# Minibinder design review: an XRE family transcriptional regulator

A methionine midway along a helix marks the centre of this site on an XRE family transcriptional regulator from Burkholderiaceae.

Target sequence: MRTADQLESRAGIGIAAIPTAAGTPPALFLPDSLIARCVTFRDACALAWEYRANQALTKQVLAVHADLYPSHSSDYFHREKHNANGKARRDLPAEKIADDERVLGNRAISQYLARRGMLTLMEEVISARTHG

Starting 93-residue minibinder: DEKRERIRELAREIGTAERSDPKKYKKAVKELAKLLAEENGIDGKKEELEERLKDHSRKIAKGAGEGAAAFNAAVKDAEKSLQAELKEMEASQ

Co-folded model of the target and the binder:
């Protein structure tokens, strides 16, 4: 990243980290290329964790703020579906997505779902056209 | 078939691009509308179809941000609505 990026955003006093009246900065939309690499919902959750706005955030702190069971939260964001014993890890409950994205500071999971939803819509439309 | 695979590719782009890359979104929606109009024999309705696709994509993206029930409902509603809209456009030409 060049210093020109800083100048392009502001020539005067930089105030990039000043809290808003709501106290929480807006969530970041990740580049489409990162979302496109997600094959599964779990991939999207792991991506959201990787790109968390506060890199010092722990899964324990996330669990407190997003109202998750701490023992379950370690499963939700792990890229691998199965642990070393072959047991399937728990998936993030869909009703918790919004709170998790707020705490993580990005929209990666919602972006993945929107991508899948448009694909589902088009597949249904073209399937109906094939007279199947 | 190449046209249908292109349709799927554009759908994926539209799903994520409106906020992250608005120029890419507008281009993808326009091309998708063209291809769907061709597929359905309604080339004269491309601009109308473009506006409907934008509406459907926005509702799906909104539902995706609101939770599983809202997402599933948004996709299901879009499926029913778009299929009905395509039939109506075909019948009206």
């Amino acid at each position: 990243m060049r210093t020109a990026d800083q100048l392009e955003s502001r020539a005067g006093i930089g105030i990039a980290a000043i809290p808003t009246a709501a106290g929480t900065p807006p969530a970041l939309f990740l580049p489409d290329s990162l979302i496109a690499r997600c094959v599964t919902f779990r991939d999207a959750c792991a991506l959201a964790w990787e790109y968390r706005a506060n890199q010092a955030l722990t899964k324990q702190v996330l669990a407190v703020h997003a109202d998750l069971y701490p023992s379950h939260s370690s499963d939700y964001f792990h890229r691998e579906k199965h642990n070393a014993n072959g047991k399937a890890r728990r998936d993030l409950p869909a009703e918790k997505i919004a709170d998790d994205e707020r705490v993580l500071g990005n929209r990666a999971i919602s972006q993945y779902l929107a991508r899948r939803g448009m694909l589902t819509l088009m597949e249904e439309v073209i399937s109906a056209r094939t007279h199947g | 078939d190449e046209k249908r695979e292109r349709i799927r590719e554009l759908a994926r782009e539209i799903g994520t691009a409106e906020r992250s890359d608005p120029k890419k979104y507008k281009k993808a929606v326009k091309e998708l509308a063209k291809l769907l109009a061709e597929e359905n024999g309604i080339d004269g309705k491309k601009e109308e179809l473009e506006e409907r696709l934008k509406d459907h994509s926005r509702k799906i993206a909104k539902g995706a941000g609101e939770g599983a029930a809202a997402f599933n409902a948004a996709v299901k509603d879009a499926e029913k609505s778009l299929q009905a809209e395509l039939k109506e456009m075909e019948a009206s030409q």

That methionine, the target's Met118, shares a hydrophobic surface with Leu119, Leu121, Met122 and Ile126, bordered by charged residues including Asp32 and Arg115. Each mutant is made from the template, meaning the best binder so far, and compared with it. All structures and effects come from computation, and none from experiment.

## 1. G15Y/L36Y/S57L

With G15Y/L36Y/S57L, predicted binding drops sharply. In the template, Gly15 and Ser57 lie against the target's Met118, and Leu36 meets its Met122. The mutant cannot be placed reliably. Three larger side chains may crowd the interface, but none can be blamed individually.

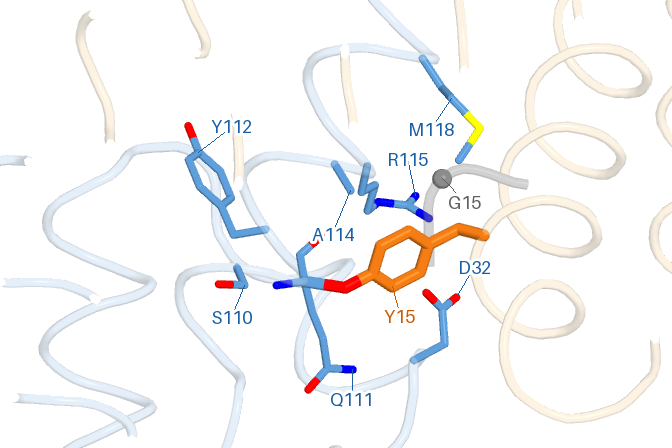
G15Y near the target's Ala114, Arg115 and Met118, with the old residue gray, the new side chain orange and target residues blue. The close-ups each come from a single predicted structure, whose polar contacts are dashed; some don't hold up in repeat predictions, and the text doesn't count them.

## 2. A11V/T16Y/S57L

A11V/T16Y/S57L renders the binder far less potent in the model, with no dependable pose. The template's Ala11 rests on the target's Met118 and Met122, while Thr16 hydrogen-bonds to target Asp32. Added bulk is again a plausible cause. S57L appears in both rejected mutants, but is not isolated.

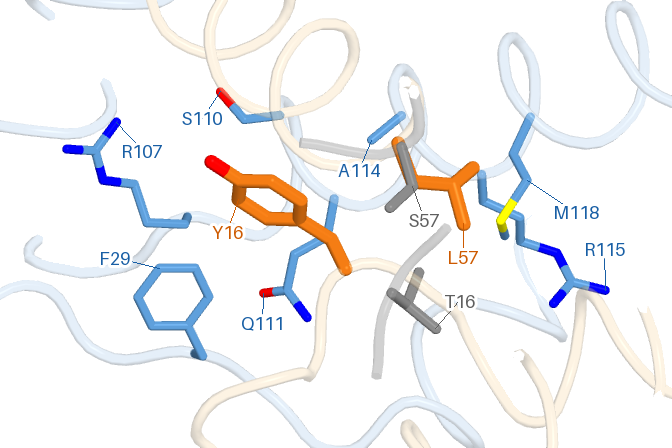
T16Y and S57L with the target's Gln111, Arg115 and Met118.

## 3. E39Q

The computed binding verdict on E39Q is steady, and the template stays. The binder's Glu39 has a backbone hydrogen bond to target Arg129, whereas Gln39 only grazes target Ile126. That bond appears to contribute little.

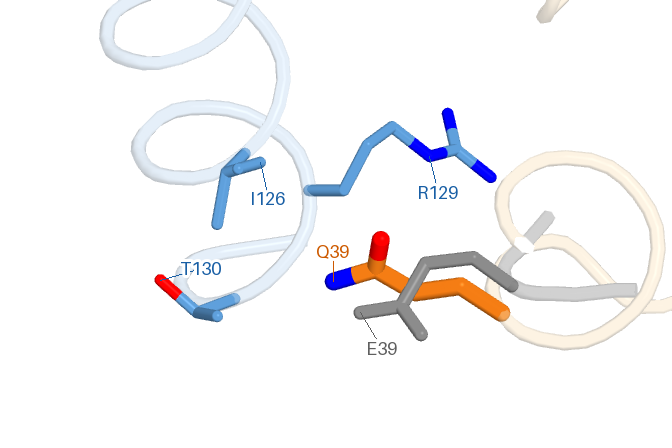
E39Q with the target's Ile126, Arg129 and Thr130.

## 4. N40D

Carrying N40D, the binder is predicted to be severely impaired relative to the template. Its Asn40 only brushes target Arg129, and the mutant has no trustworthy pose. An acid beside an arginine looks attractive, so the contacts do not explain this loss.

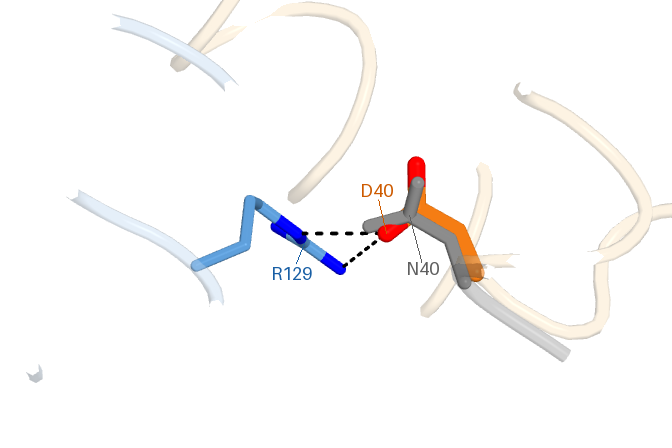
N40D beside the target's Arg129.

## 5. A11P/A17P/F71L

In modelled binding, the A11P/A17P/F71L mutant is greatly impaired. Pro11 keeps both target methionines and adds Leu119, but Pro17 loses a faint contact with target Asp32, and Leu71 holds target Leu113 without reaching Gly117. The binder's Arg4, Ile7 and Arg8 also lose packing, which would fit proline distorting the first helix, although the mutations cannot be separated.

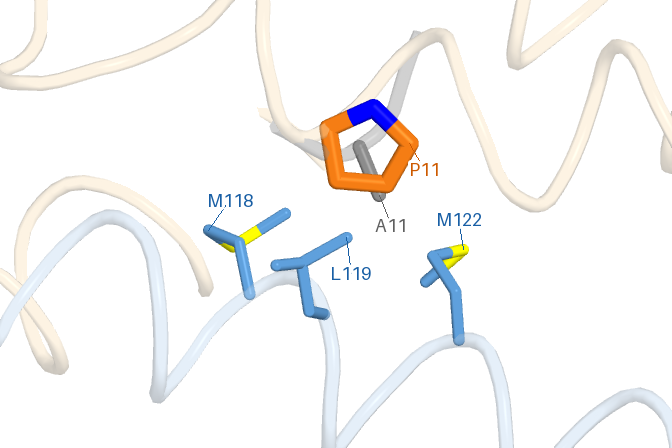
A11P with the target's Met118, Leu119 and Met122.

## 6. I14V/R19N/D43E

With I14V/R19N/D43E, predicted binding rises, and this mutant becomes the template. Like the residues they replace, Val14 sits on target Met118, Asn19 sits on target Phe29, and Glu43 makes no lasting contact. The binder's Thr16 loses its packing against target Gln111. These contacts reveal neither why the design improves nor which mutation is responsible.

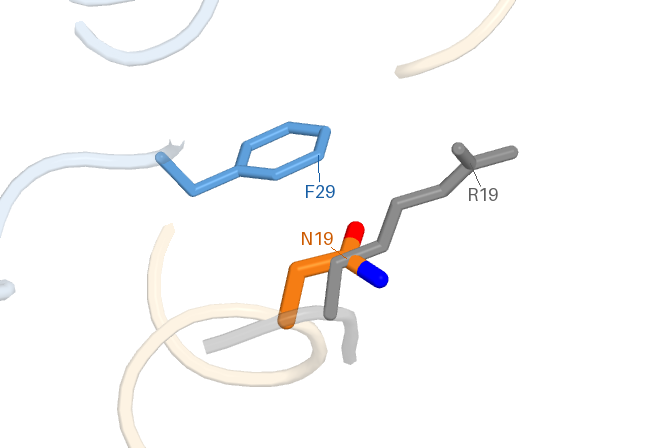
R19N beside the target's Phe29.

## 7. R12D

R12D renders the binder less potent in the model. Its Arg12 lies against the target's Arg115 and Leu119, despite the like charge. Asp12 forms a salt bridge with that arginine, but binder positions 8 and 12 both lose Leu119, while Ala11 picks it up. Packing by the long side chains may be worth more than the charge pair.

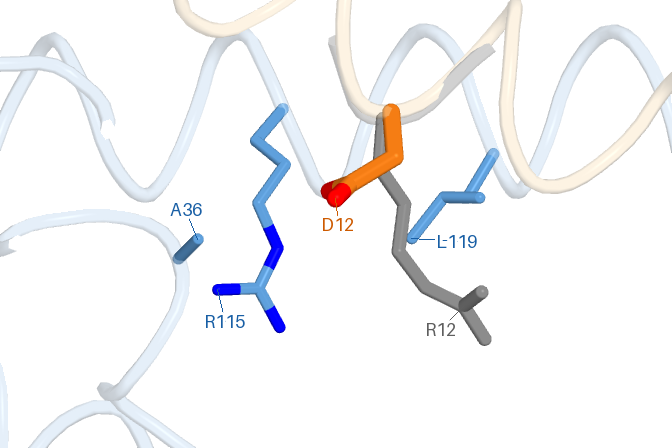
R12D with the target's Ala36, Arg115 and Leu119.

## 8. S20T

For S20T, the computed verdict is essentially steady, so the mutation is not kept. The binder's Ser20 skims the target around Pro31, while Thr20 packs against target Phe29 and hydrogen-bonds to Asp32. Meanwhile, the binder's Lys24 loses its salt bridge to that aspartate, so the changes may cancel.

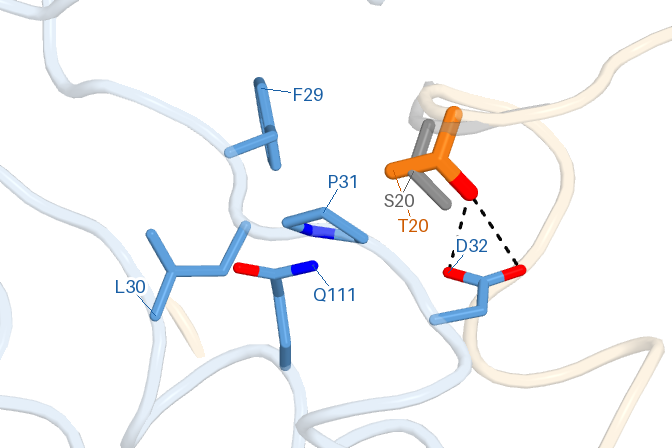
S20T with the target's Phe29, Pro31 and Asp32.

## 9. T16S

Carrying T16S, the binder improves on the template in predicted binding, and the mutation is carried forward. Ser16 keeps threonine's hydrogen bond to target Asp32 and its packing against Arg115. The binder's Ala17 now also rests on that aspartate, suggesting that removing a methyl group lets the adjoining loop settle closer.

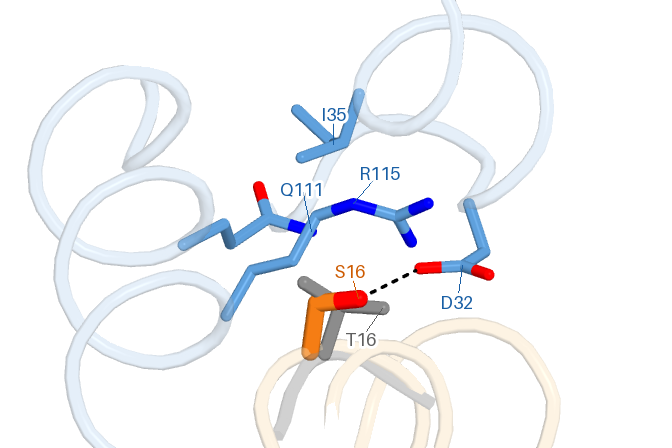
T16S with the target's Asp32, Ile35, Gln111 and Arg115.

## 10. E9K

In modelled binding, the E9K mutant is about unchanged, and the template stays. Neither glutamate nor lysine at binder position 9 makes a persistent target contact, which probably explains why charge reversal is tolerated.

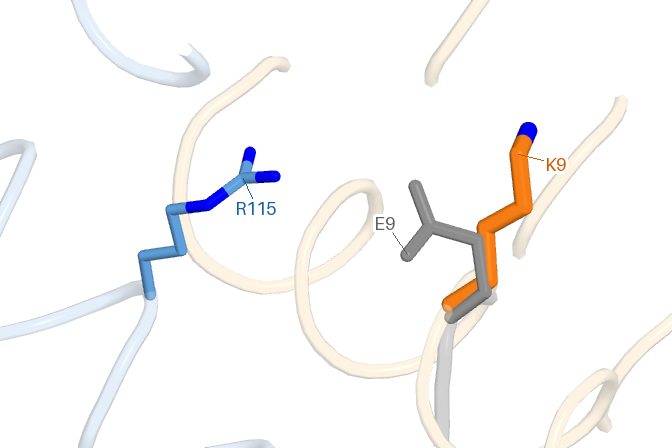
E9K with the target's Arg115.

## 11. V14L/K24Y/E79A

With V14L/K24Y/E79A, predicted binding holds steady, and the set is not adopted. Leu14 still meets target Met118, while Tyr24 gives up the salt bridge to target Asp32. Ala79 removes a like charge beside target Glu124 but loses Leu121. The binder's Ser16 and Asp21 gain hydrogen bonds to target Gln111 and Asp32, respectively, so gains may offset losses.

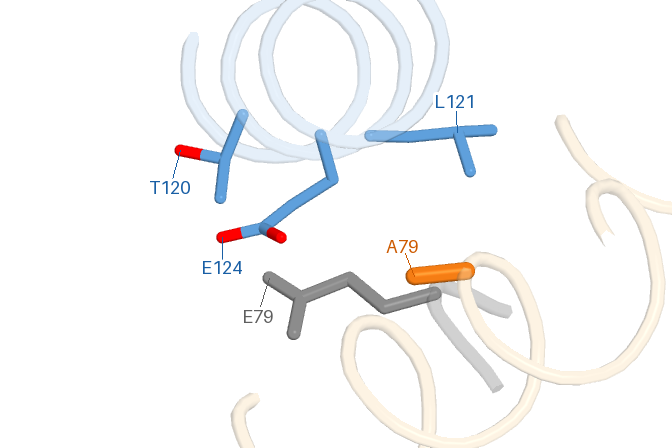
E79A with the target's Thr120, Leu121 and Glu124.

## 12. R8L/R12W/S16K

R8L/R12W/S16K renders the binder far less potent in the model. Leu8 trades a salt bridge with target Glu123 for wider hydrophobic contact, and Trp12 reaches target Tyr112. Lys16 replaces the hydrogen bond to target Asp32 with a salt bridge.

However, the binder's Ala17 and Lys24 lose that aspartate, and its Ser20 loses target Pro31. The long lysine may displace this region, though all three mutations remain suspects.

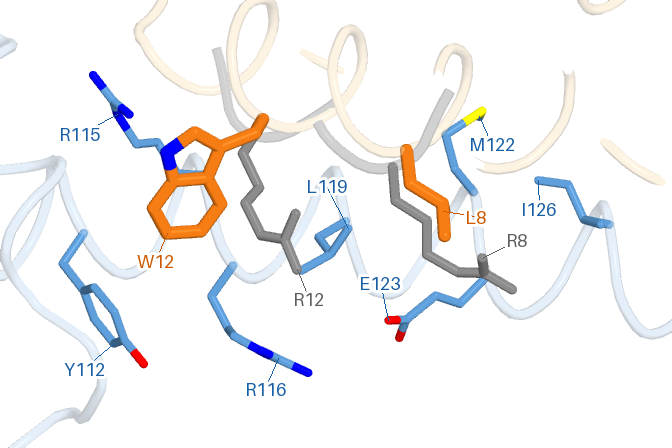
R12W and R8L with the target's Tyr112, Arg115, Leu119 and Glu123.

## 13. G15A/S16A/L36I

The computed verdict on G15A/S16A/L36I is much weaker binding. Ala15 presses on the target's Ala114, Arg115 and Met118, which glycine only grazes. Ala16 loses the hydrogen bond to target Asp32, while Ile36 retains target Met122. The binder's Val14, Ala17 and Ser20 all lose packing. The added methyl at 15 may wedge the surfaces apart, or the missing hydroxyl at 16 may loosen them.

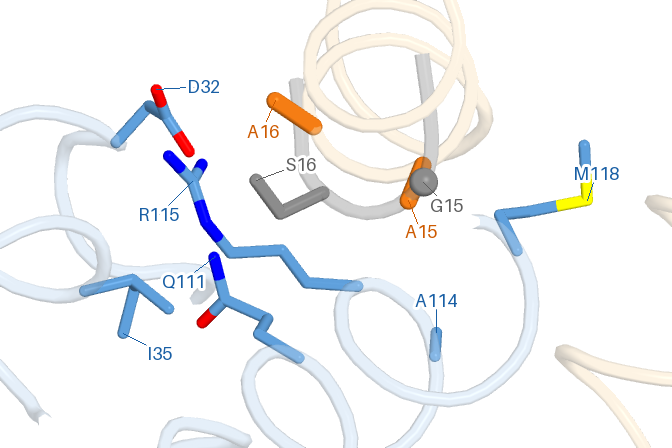
G15A and S16A with the target's Asp32, Ala114, Arg115 and Met118.

## 14. R8Q

Carrying R8Q, the binder is expected to bind about as well as the template, which stays. Gln8 keeps target Leu119 but loses arginine's packing and salt bridge with Glu123. That charge pair appears dispensable.

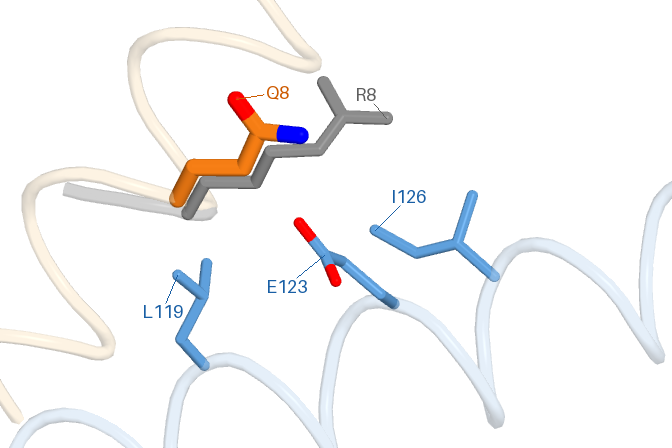
R8Q with the target's Leu119, Glu123 and Ile126.

## 15. I7R

In modelled binding, the I7R mutant is essentially unchanged, and it is not kept. Arg7 retains target Ile126 but loses Met122. The binder's Arg4 exchanges packing on target Ile126 for a salt bridge with Glu123, which may compensate.

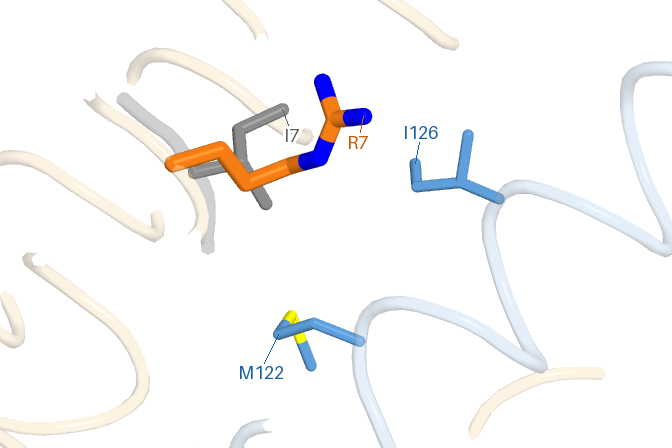
I7R with the target's Met122 and Ile126.

## 16. A11K/S16Y/L82Q

With A11K/S16Y/L82Q, predicted binding falls steeply, and no reliable pose emerges. Judging from the template, Lys11 brings charge to the target's Met118 and Met122, Tyr16 adds bulk beside its Asp32, and Gln82 puts a polar group against its Leu121 and Val125. Any of these could contribute.

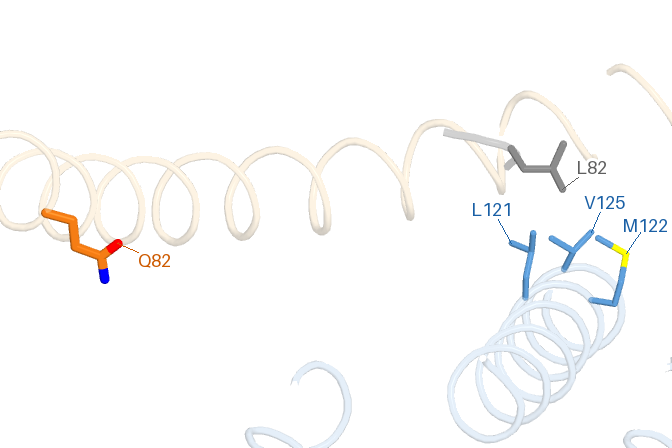
L82Q laid onto the template's pose, with the target's Leu121, Met122 and Val125.

## What this target wants from a binder

The best design is mutant 9, which carries I14V/T16S/R19N/D43E and is predicted to bind far better than the starting design.

Final sequence: DEKRERIRELAREVGSAENSDPKKYKKAVKELAKLLAEENGIEGKKEELEERLKDHSRKIAKGAGEGAAAFNAAVKDAEKSLQAELKEMEASQ

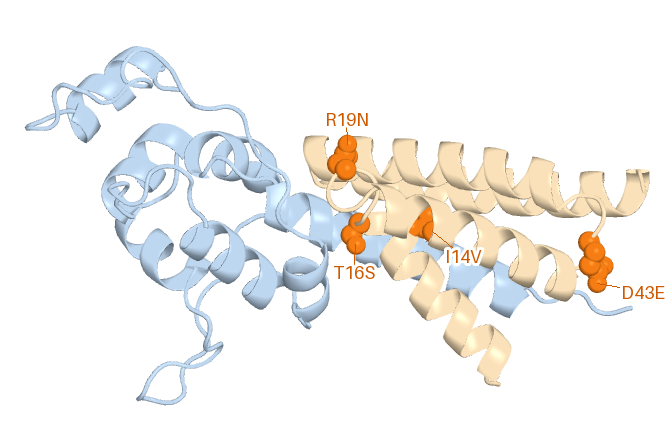
The final complex, with the target pale blue, the binder pale orange and side chains that differ from the start as orange spheres.

The predictions favor compact side chains over the target's methionines. The binder's Ala11, Val14 and Ser57 cover target Met118, with Gly15 alongside, while its Ile7, Ala11, Leu32 and Leu36 cover target Met122. The binder's Ile60, Ala78 and Leu82 extend the hydrophobic face over target Leu121, and its Phe71 lies across target Leu113 and Gly117.

Near target Asp32, the models favor a small hydrogen-bond donor at binder position 16, with serine ahead of threonine. They also prefer arginine to aspartate at 12, and asparagine to aspartate at 40. Binder positions 7, 8, 9, 20 and 39 each tolerate the single mutation tested.

The predictions argue against enlarging binder positions 11, 15, 16 or 57, and against proline in or just after the first helix, although this evidence comes only from combined mutations. A new salt bridge does not guarantee better predicted binding, so weigh it against any packing lost nearby.